# Side-chain choices for a nanobody against the ribonuclease P protein

The surface this nanobody covers is mostly one long helix near the target's C-terminus, where small and hydrophobic residues lie among charged ones, together with a neighbouring patch that carries two aspartates. The target is the ribonuclease P protein component from Microbacteriaceae. All structures and binding effects here are computed rather than measured, and may be mistaken.

Target sequence: MLAKANRITSADDYRVIVRRGAKVAGAHTVSYLRSRESGTDARFGFIVSKKVGTAVRRNLVRRRLKAVCHEALGDGVCDVDVVVRALPSASAADWNEIRAEVLNALERRRARASIDAASQKGE

Starting nanobody: QLQLVESGGGLVQAGGSLRLSCTASGSYSYMGWFRQGPGKEREFVAYIFASTGGTYYADSVKGRFTISRDNAKNTLYLQMNSLKSEDTAVYYCAAEPRRSRSPENVWGKGTRVTVSS

Numbering runs sequentially along each chain and follows no antibody scheme. Each variant is compared with the template, meaning the best design so far, which at first is the starting nanobody.

## 1. S51R

Q: What does S51R do in the binder's second binding loop, CDR2?

A: The change is computed to be unfavorable. In the template, the backbone of S51 hydrogen-bonds to target R99, while the variant has no reliable placement. A long cation may be hard to fit beside that target arginine.

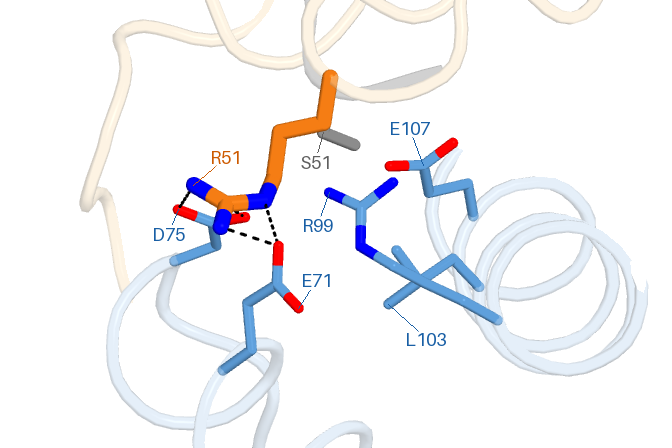
S51R is shown near target E71, D75, R99 and E107, with the old side chain gray, the new one orange and target residues blue. The close-ups each come from a single predicted structure, whose polar contacts are dashed; some don't hold up in repeat predictions, and the text doesn't count them.

## 2. R101D

Q: How does R101D, a charge reversal in CDR3, fare?

A: It is computed to be strongly unfavorable. Binder R101 forms a salt bridge with target D41 and rests against G76 and C78. With aspartate the binding mode becomes uncertain, plausibly because a short acid loses that reach and repels D41.

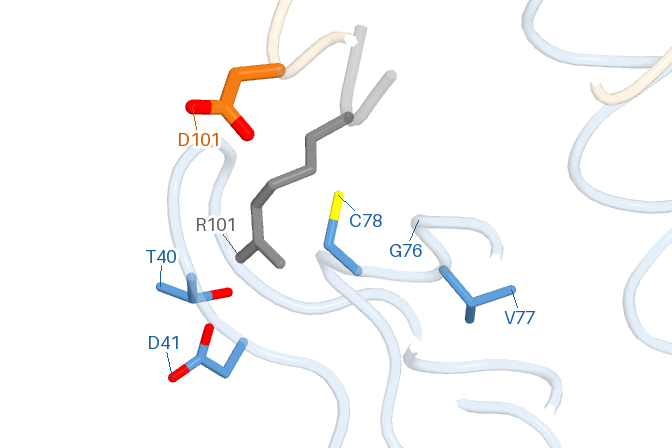
R101D is overlaid on the template's pose beside target D41, G76 and C78.

## 3. S29G

Q: What follows when S29G removes a CDR1 side chain?

A: The computed effect is neutral, and the template stays. Serine only grazes target R110 and glycine makes no lasting contact, so there seems little to lose.

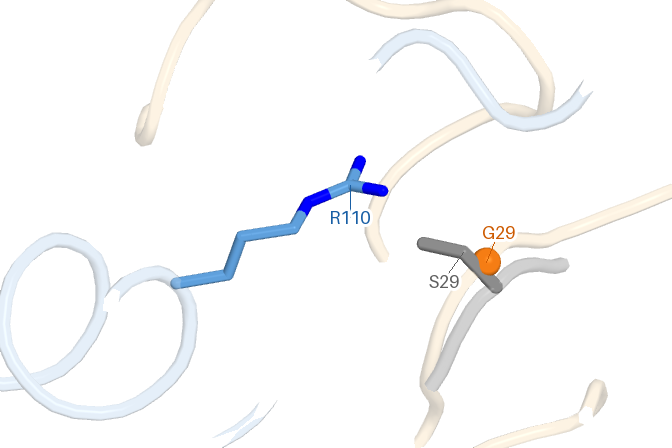
S29G appears beside target R110.

## 4. Y47Q

Q: What happens with Y47Q, just before CDR2?

A: This is computed to be highly unfavorable. The tyrosine lies against target A111, S114 and I115 and hydrogen-bonds to S114. The variant cannot be placed with confidence, which suggests that a flexible amide is a poor substitute for a ring fitted to the helix.

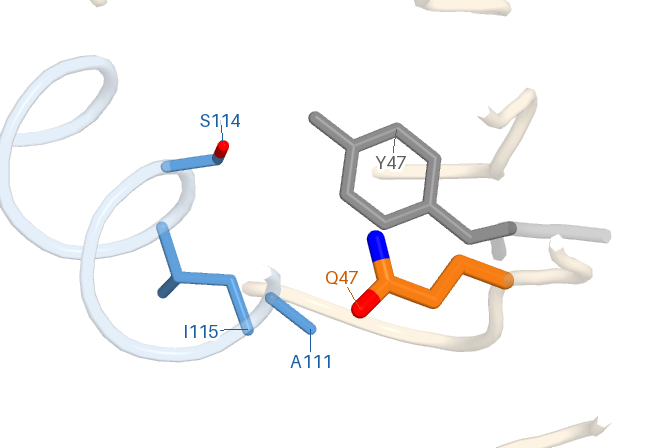
Y47Q is drawn with target A111, S114 and I115.

## 5. R101T

Q: How does the small, uncharged side chain of R101T compare?

A: It is computed to be very unfavorable, and no dependable complex emerges. Threonine cannot reproduce arginine's salt bridge to target D41, and is probably too short to cover G76 and C78.

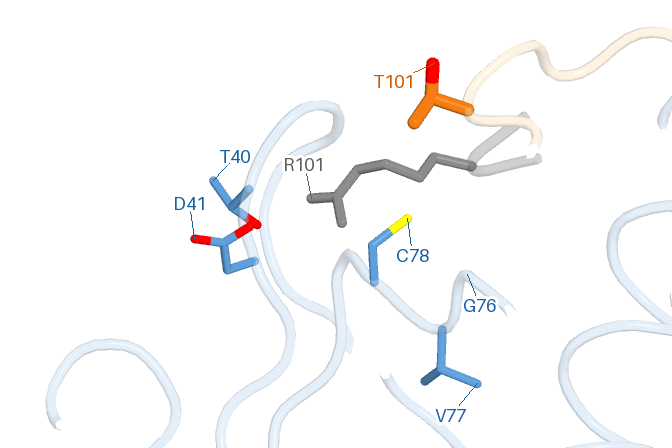
R101T is superimposed on the template's pose near target D41, G76 and C78.

## 6. S51D

Q: What does an acid bring to CDR2 in S51D?

A: A strongly unfavorable result is computed. The arrangement in which S51 bonds to target R99 gives way to an uncertain one. Nearby target acids may repel aspartate, but since arginine also loses here, serine's small size may matter too.

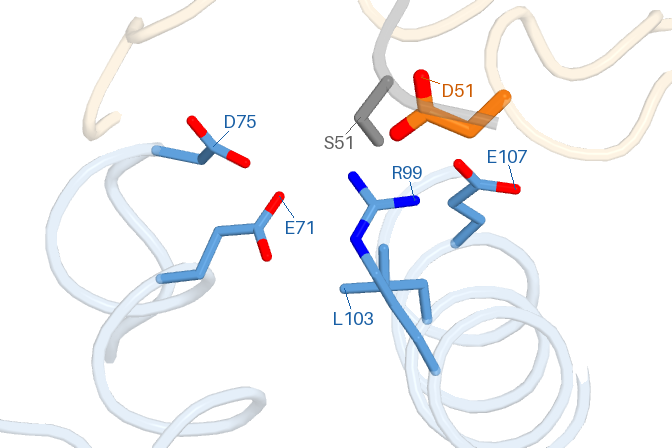
S51D sits among target E71, D75, R99 and E107.

## 7. F49P

Q: What comes of F49P, at the start of CDR2?

A: Proline is computed to be highly unfavorable. Phenylalanine covers target E107 and A111, whereas the variant finds no clear position. Lost packing and a distorted binder backbone are both plausible causes.

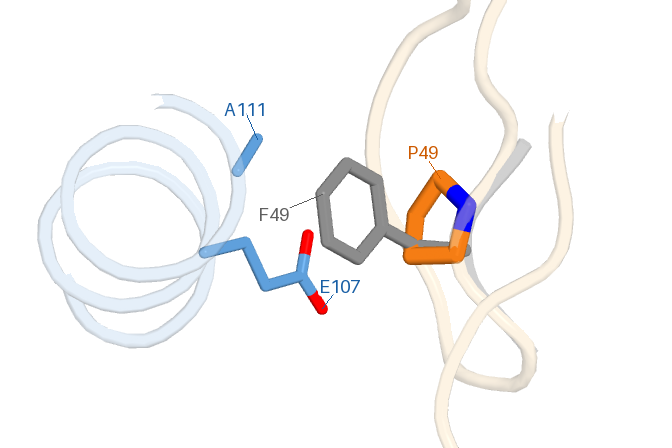
F49P is laid onto the template's pose next to target E107 and A111.

## 8. R99H

Q: How does the binder's CDR3 respond to R99H?

A: The change is computed to be strongly unfavorable. Binder R99 only brushes target G74, D75 and G76, yet histidine leaves the complex poorly defined. Such light contacts do not explain the loss.

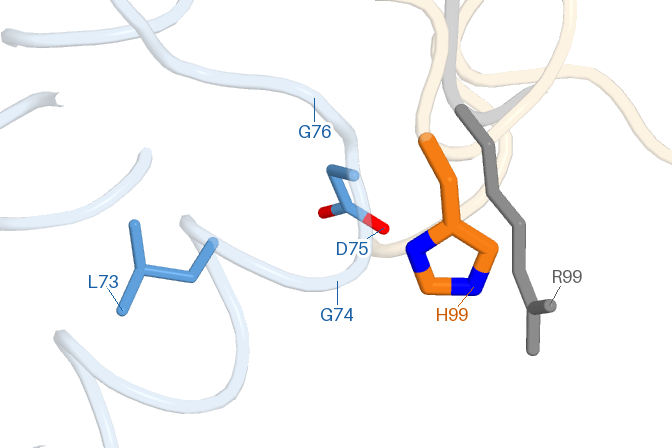
Binder R99H is shown with target G74, D75 and G76.

## 9. Y56D

Q: What is the effect of Y56D, on the strand after CDR2?

A: It is computed to be very unfavorable. Tyrosine hydrogen-bonds to target R112 and leans on I115, and without it the docking is unreliable. Aspartate could in principle pair with arginine, but probably cannot replace the ring's hydrophobic surface.

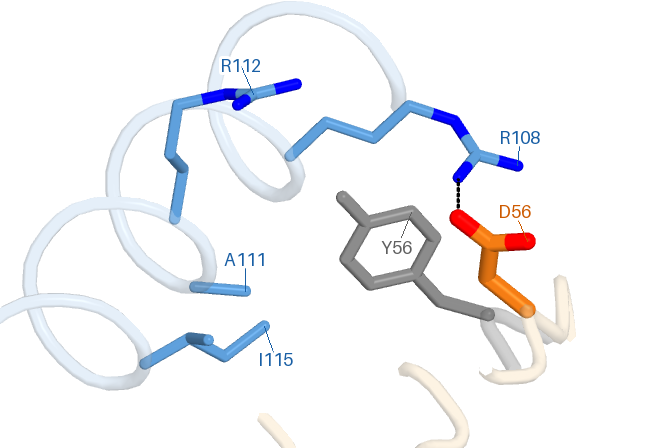
Y56D appears with target R108, A111, R112 and I115.

## 10. R99Q

Q: How does a neutral amide fare in the binder's R99Q?

A: Glutamine is computed to be highly unfavorable. The template's arginine merely skims target G74, D75 and G76, and the variant has no trustworthy placement. Again, the contacts offer no clear cause.

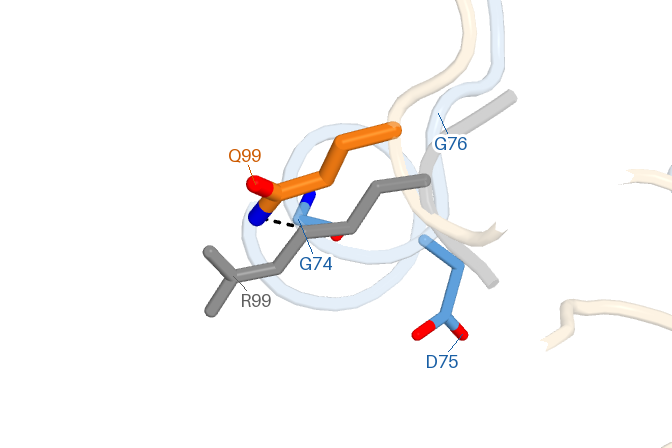
Binder R99Q is drawn beside target G74, D75 and G76.

## 11. R99G

Q: And what does R99G do at the same binder position?

A: It is computed to be strongly favorable, and this variant becomes the template. Glycine touches target G74, D75 and G76 as lightly as arginine does. Elsewhere, binder S51 gains a hydrogen bond to target D75, while binder E96 loses its salt bridge to target R110.

Histidine and glutamine also shorten the side chain and shed its charge, so neither property alone accounts for the gain. Glycine's unusual backbone freedom may let the loop settle differently.

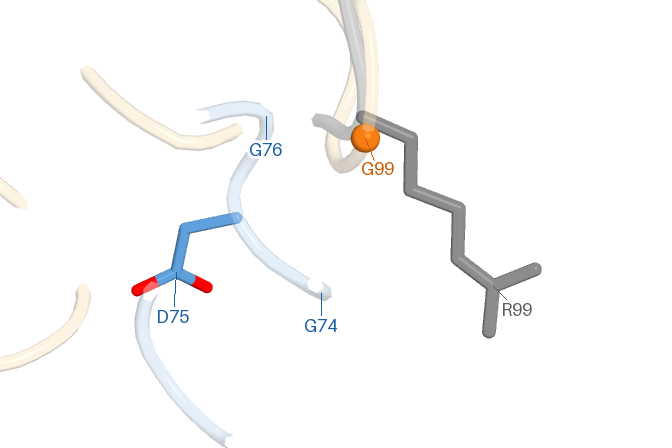
Binder R99G lies alongside target G74, D75 and G76.

## 12. Y30M

Q: What happens when Y30M exchanges a CDR1 ring for a flexible chain?

A: The result is computed to be favorable, and M30 joins the template. Tyrosine contacts target R110 and S114, with a hydrogen bond to the latter, while methionine lies against R110 and A111. Binder Y56 also gains packing on target A111 and I115, and binder E96 recovers its bridge to R110. A better fit along the helix seems to outweigh the lost hydrogen bond.

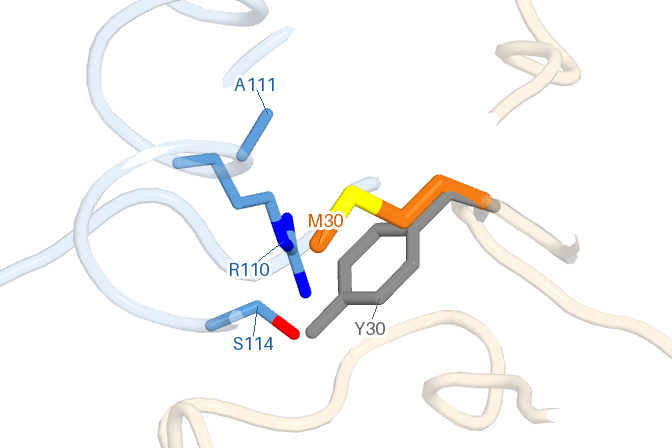
Y30M is shown against target R110, A111 and S114.

## 13. R101L

Q: How does the hydrophobic change R101L play out?

A: It is computed to be unfavorable. Leucine preserves packing on target G76 and C78, but loses arginine's salt bridge to D41 and its hydrogen bond to the T40 backbone. A new bond from binder E96 to target S114 does not compensate. All three replacements point to the value of arginine's reach and positive tip.

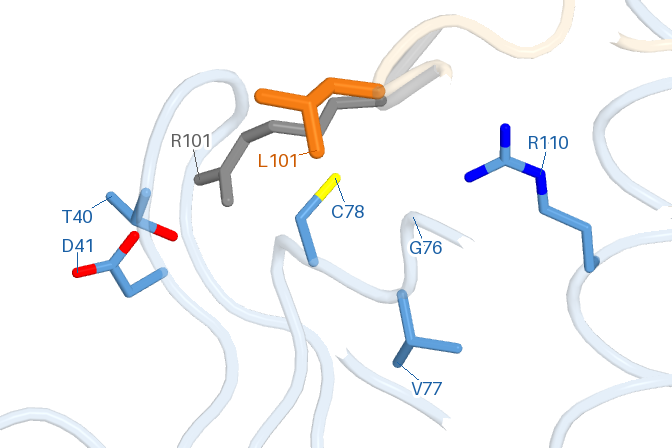
R101L is drawn with target T40, D41, G76 and C78.

## 14. Y47W

Q: What does a larger aromatic do in Y47W?

A: Tryptophan is computed to be unfavorable. It rests on target I115, giving up tyrosine's packing on A111 and S114 and its hydrogen bond to S114. Binder Y56 loses contact with A111 and I115, although binder E96 gains a bond to S114. Since glutamine also loses, the site appears to suit tyrosine's particular shape and hydroxyl.

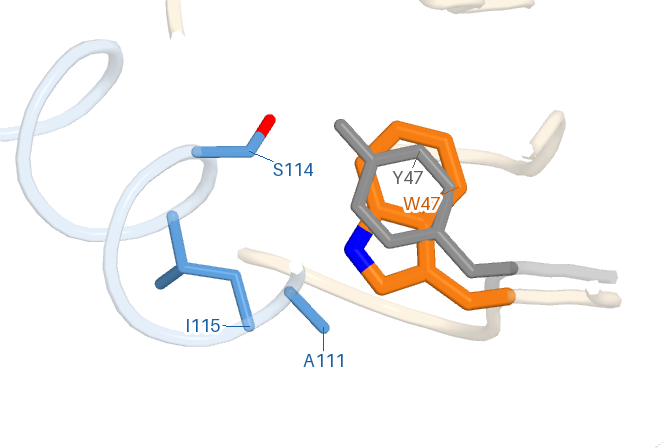
Y47W faces target A111, S114 and I115.

## 15. S51H

Q: How does S51H compare with the template?

A: The outcome is computed to be unfavorable. Serine hydrogen-bonds to target D75 and, through its backbone, to target R99. Histidine bonds to target E71 and R99 and presses against E71 and D75. These added contacts bring no predicted benefit, perhaps because this site prefers a small residue, as the arginine and aspartate variants also suggest.

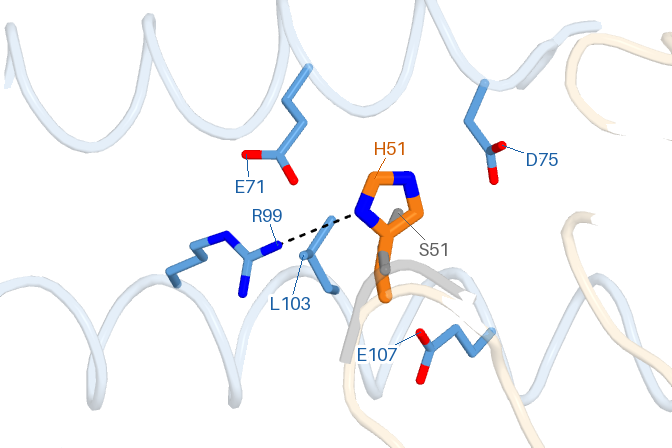
S51H is shown among target E71, D75 and R99.

## 16. E96I

Q: What results from E96I, near the base of CDR3?

A: The change is computed to be favorable and is carried forward. Glutamate's salt bridge to target R110 disappears, and isoleucine only just reaches R110 and S114. Meanwhile the backbone of binder P103 gains a hydrogen bond to target S114. The benefit may come from better loop seating, or from avoiding the cost of partly burying a charge.

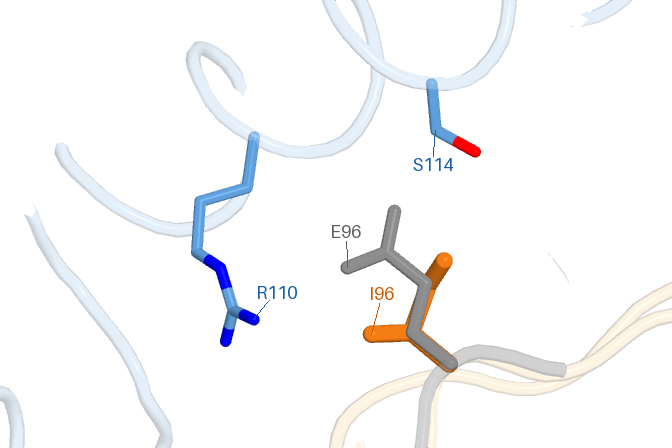
E96I appears near target R110 and S114.

## 17. S29M

Q: What does lengthening a CDR1 side chain with S29M do?

A: It is computed to be roughly neutral, so serine stays. In this template S29 hydrogen-bonds to target R110, whereas methionine lies against target E107 and R110. The two kinds of contact may be of similar worth.

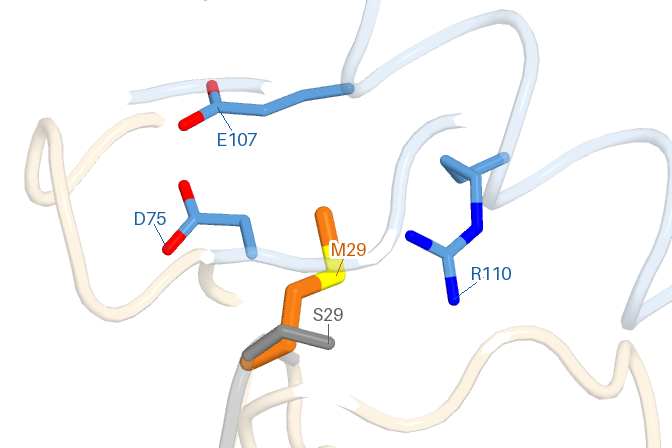
S29M is drawn with target D75, E107 and R110.

## 18. S29A

Q: What if S29A removes only the hydroxyl?

A: Little difference is computed, and the template is unchanged. Alanine gives up the hydrogen bond to target R110 and makes only glancing contact with D75 and R110. As glycine and methionine are also tolerated, that bond probably contributes little.

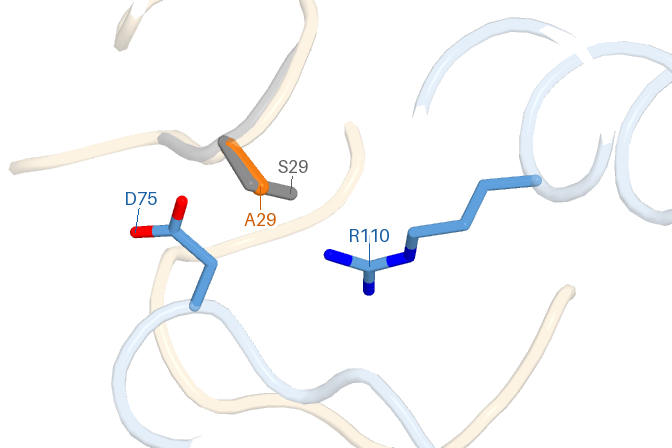
S29A sits near target D75 and R110.

## 19. R98Q

Q: How does R98Q, which removes a CDR3 charge, turn out?

A: It is computed to be about neutral and is not adopted. Binder R98, salt-bridged to target D75 in the starting design, now only brushes G74 and D75. Glutamine hydrogen-bonds to D75 and the G74 backbone, but the backbone bond between binder G99 and target D75 is lost. Gain and loss may cancel.

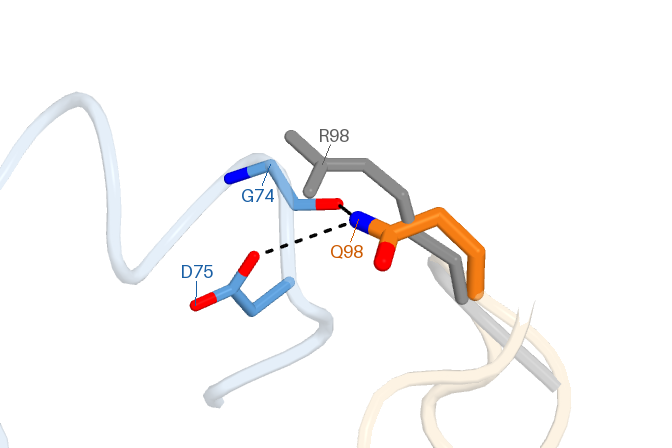
R98Q is shown beside target G74 and D75.

## The final design and what the target wants

The best design is Y30M+E96I+R99G, which is computed to be strongly favorable relative to the start and has a confidently predicted interface.

Final sequence: QLQLVESGGGLVQAGGSLRLSCTASGSYSMMGWFRQGPGKEREFVAYIFASTGGTYYADSVKGRFTISRDNAKNTLYLQMNSLKSEDTAVYYCAAIPRGSRSPENVWGKGTRVTVSS

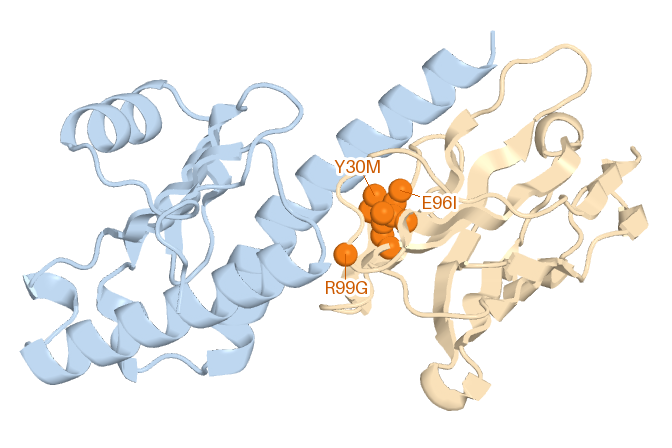
The whole final complex shows the target in pale blue and the binder in pale orange, with the side chains of Y30M+E96I+R99G as orange spheres.

Along the target helix from E107 to I115, the predictions favor a fitted, largely aromatic binder surface: Y47 for packing and its hydrogen bond to target S114, F49 and Y56 for coverage around target A111, and a flexible methionine at position 30. Binder F34, F44, T52, P103 and W107 add further helix contacts, though no variant tests them.

At the neighbouring acidic patch, the predictions favor binder R101 reaching target D41, a small serine at binder position 51, and glycine at binder position 99, whose backbone pairs with that of target D75. Isoleucine is preferred to glutamate at binder position 96, while position 29 accepts several side chains and position 98 accepts glutamine.

The changes to avoid in the binder, by these predictions, are stripping the rings from positions 47, 49 or 56, enlarging 47 to tryptophan, putting larger or charged residues at 51, placing histidine or glutamine at 99, and giving up the long, positive side chain at 101.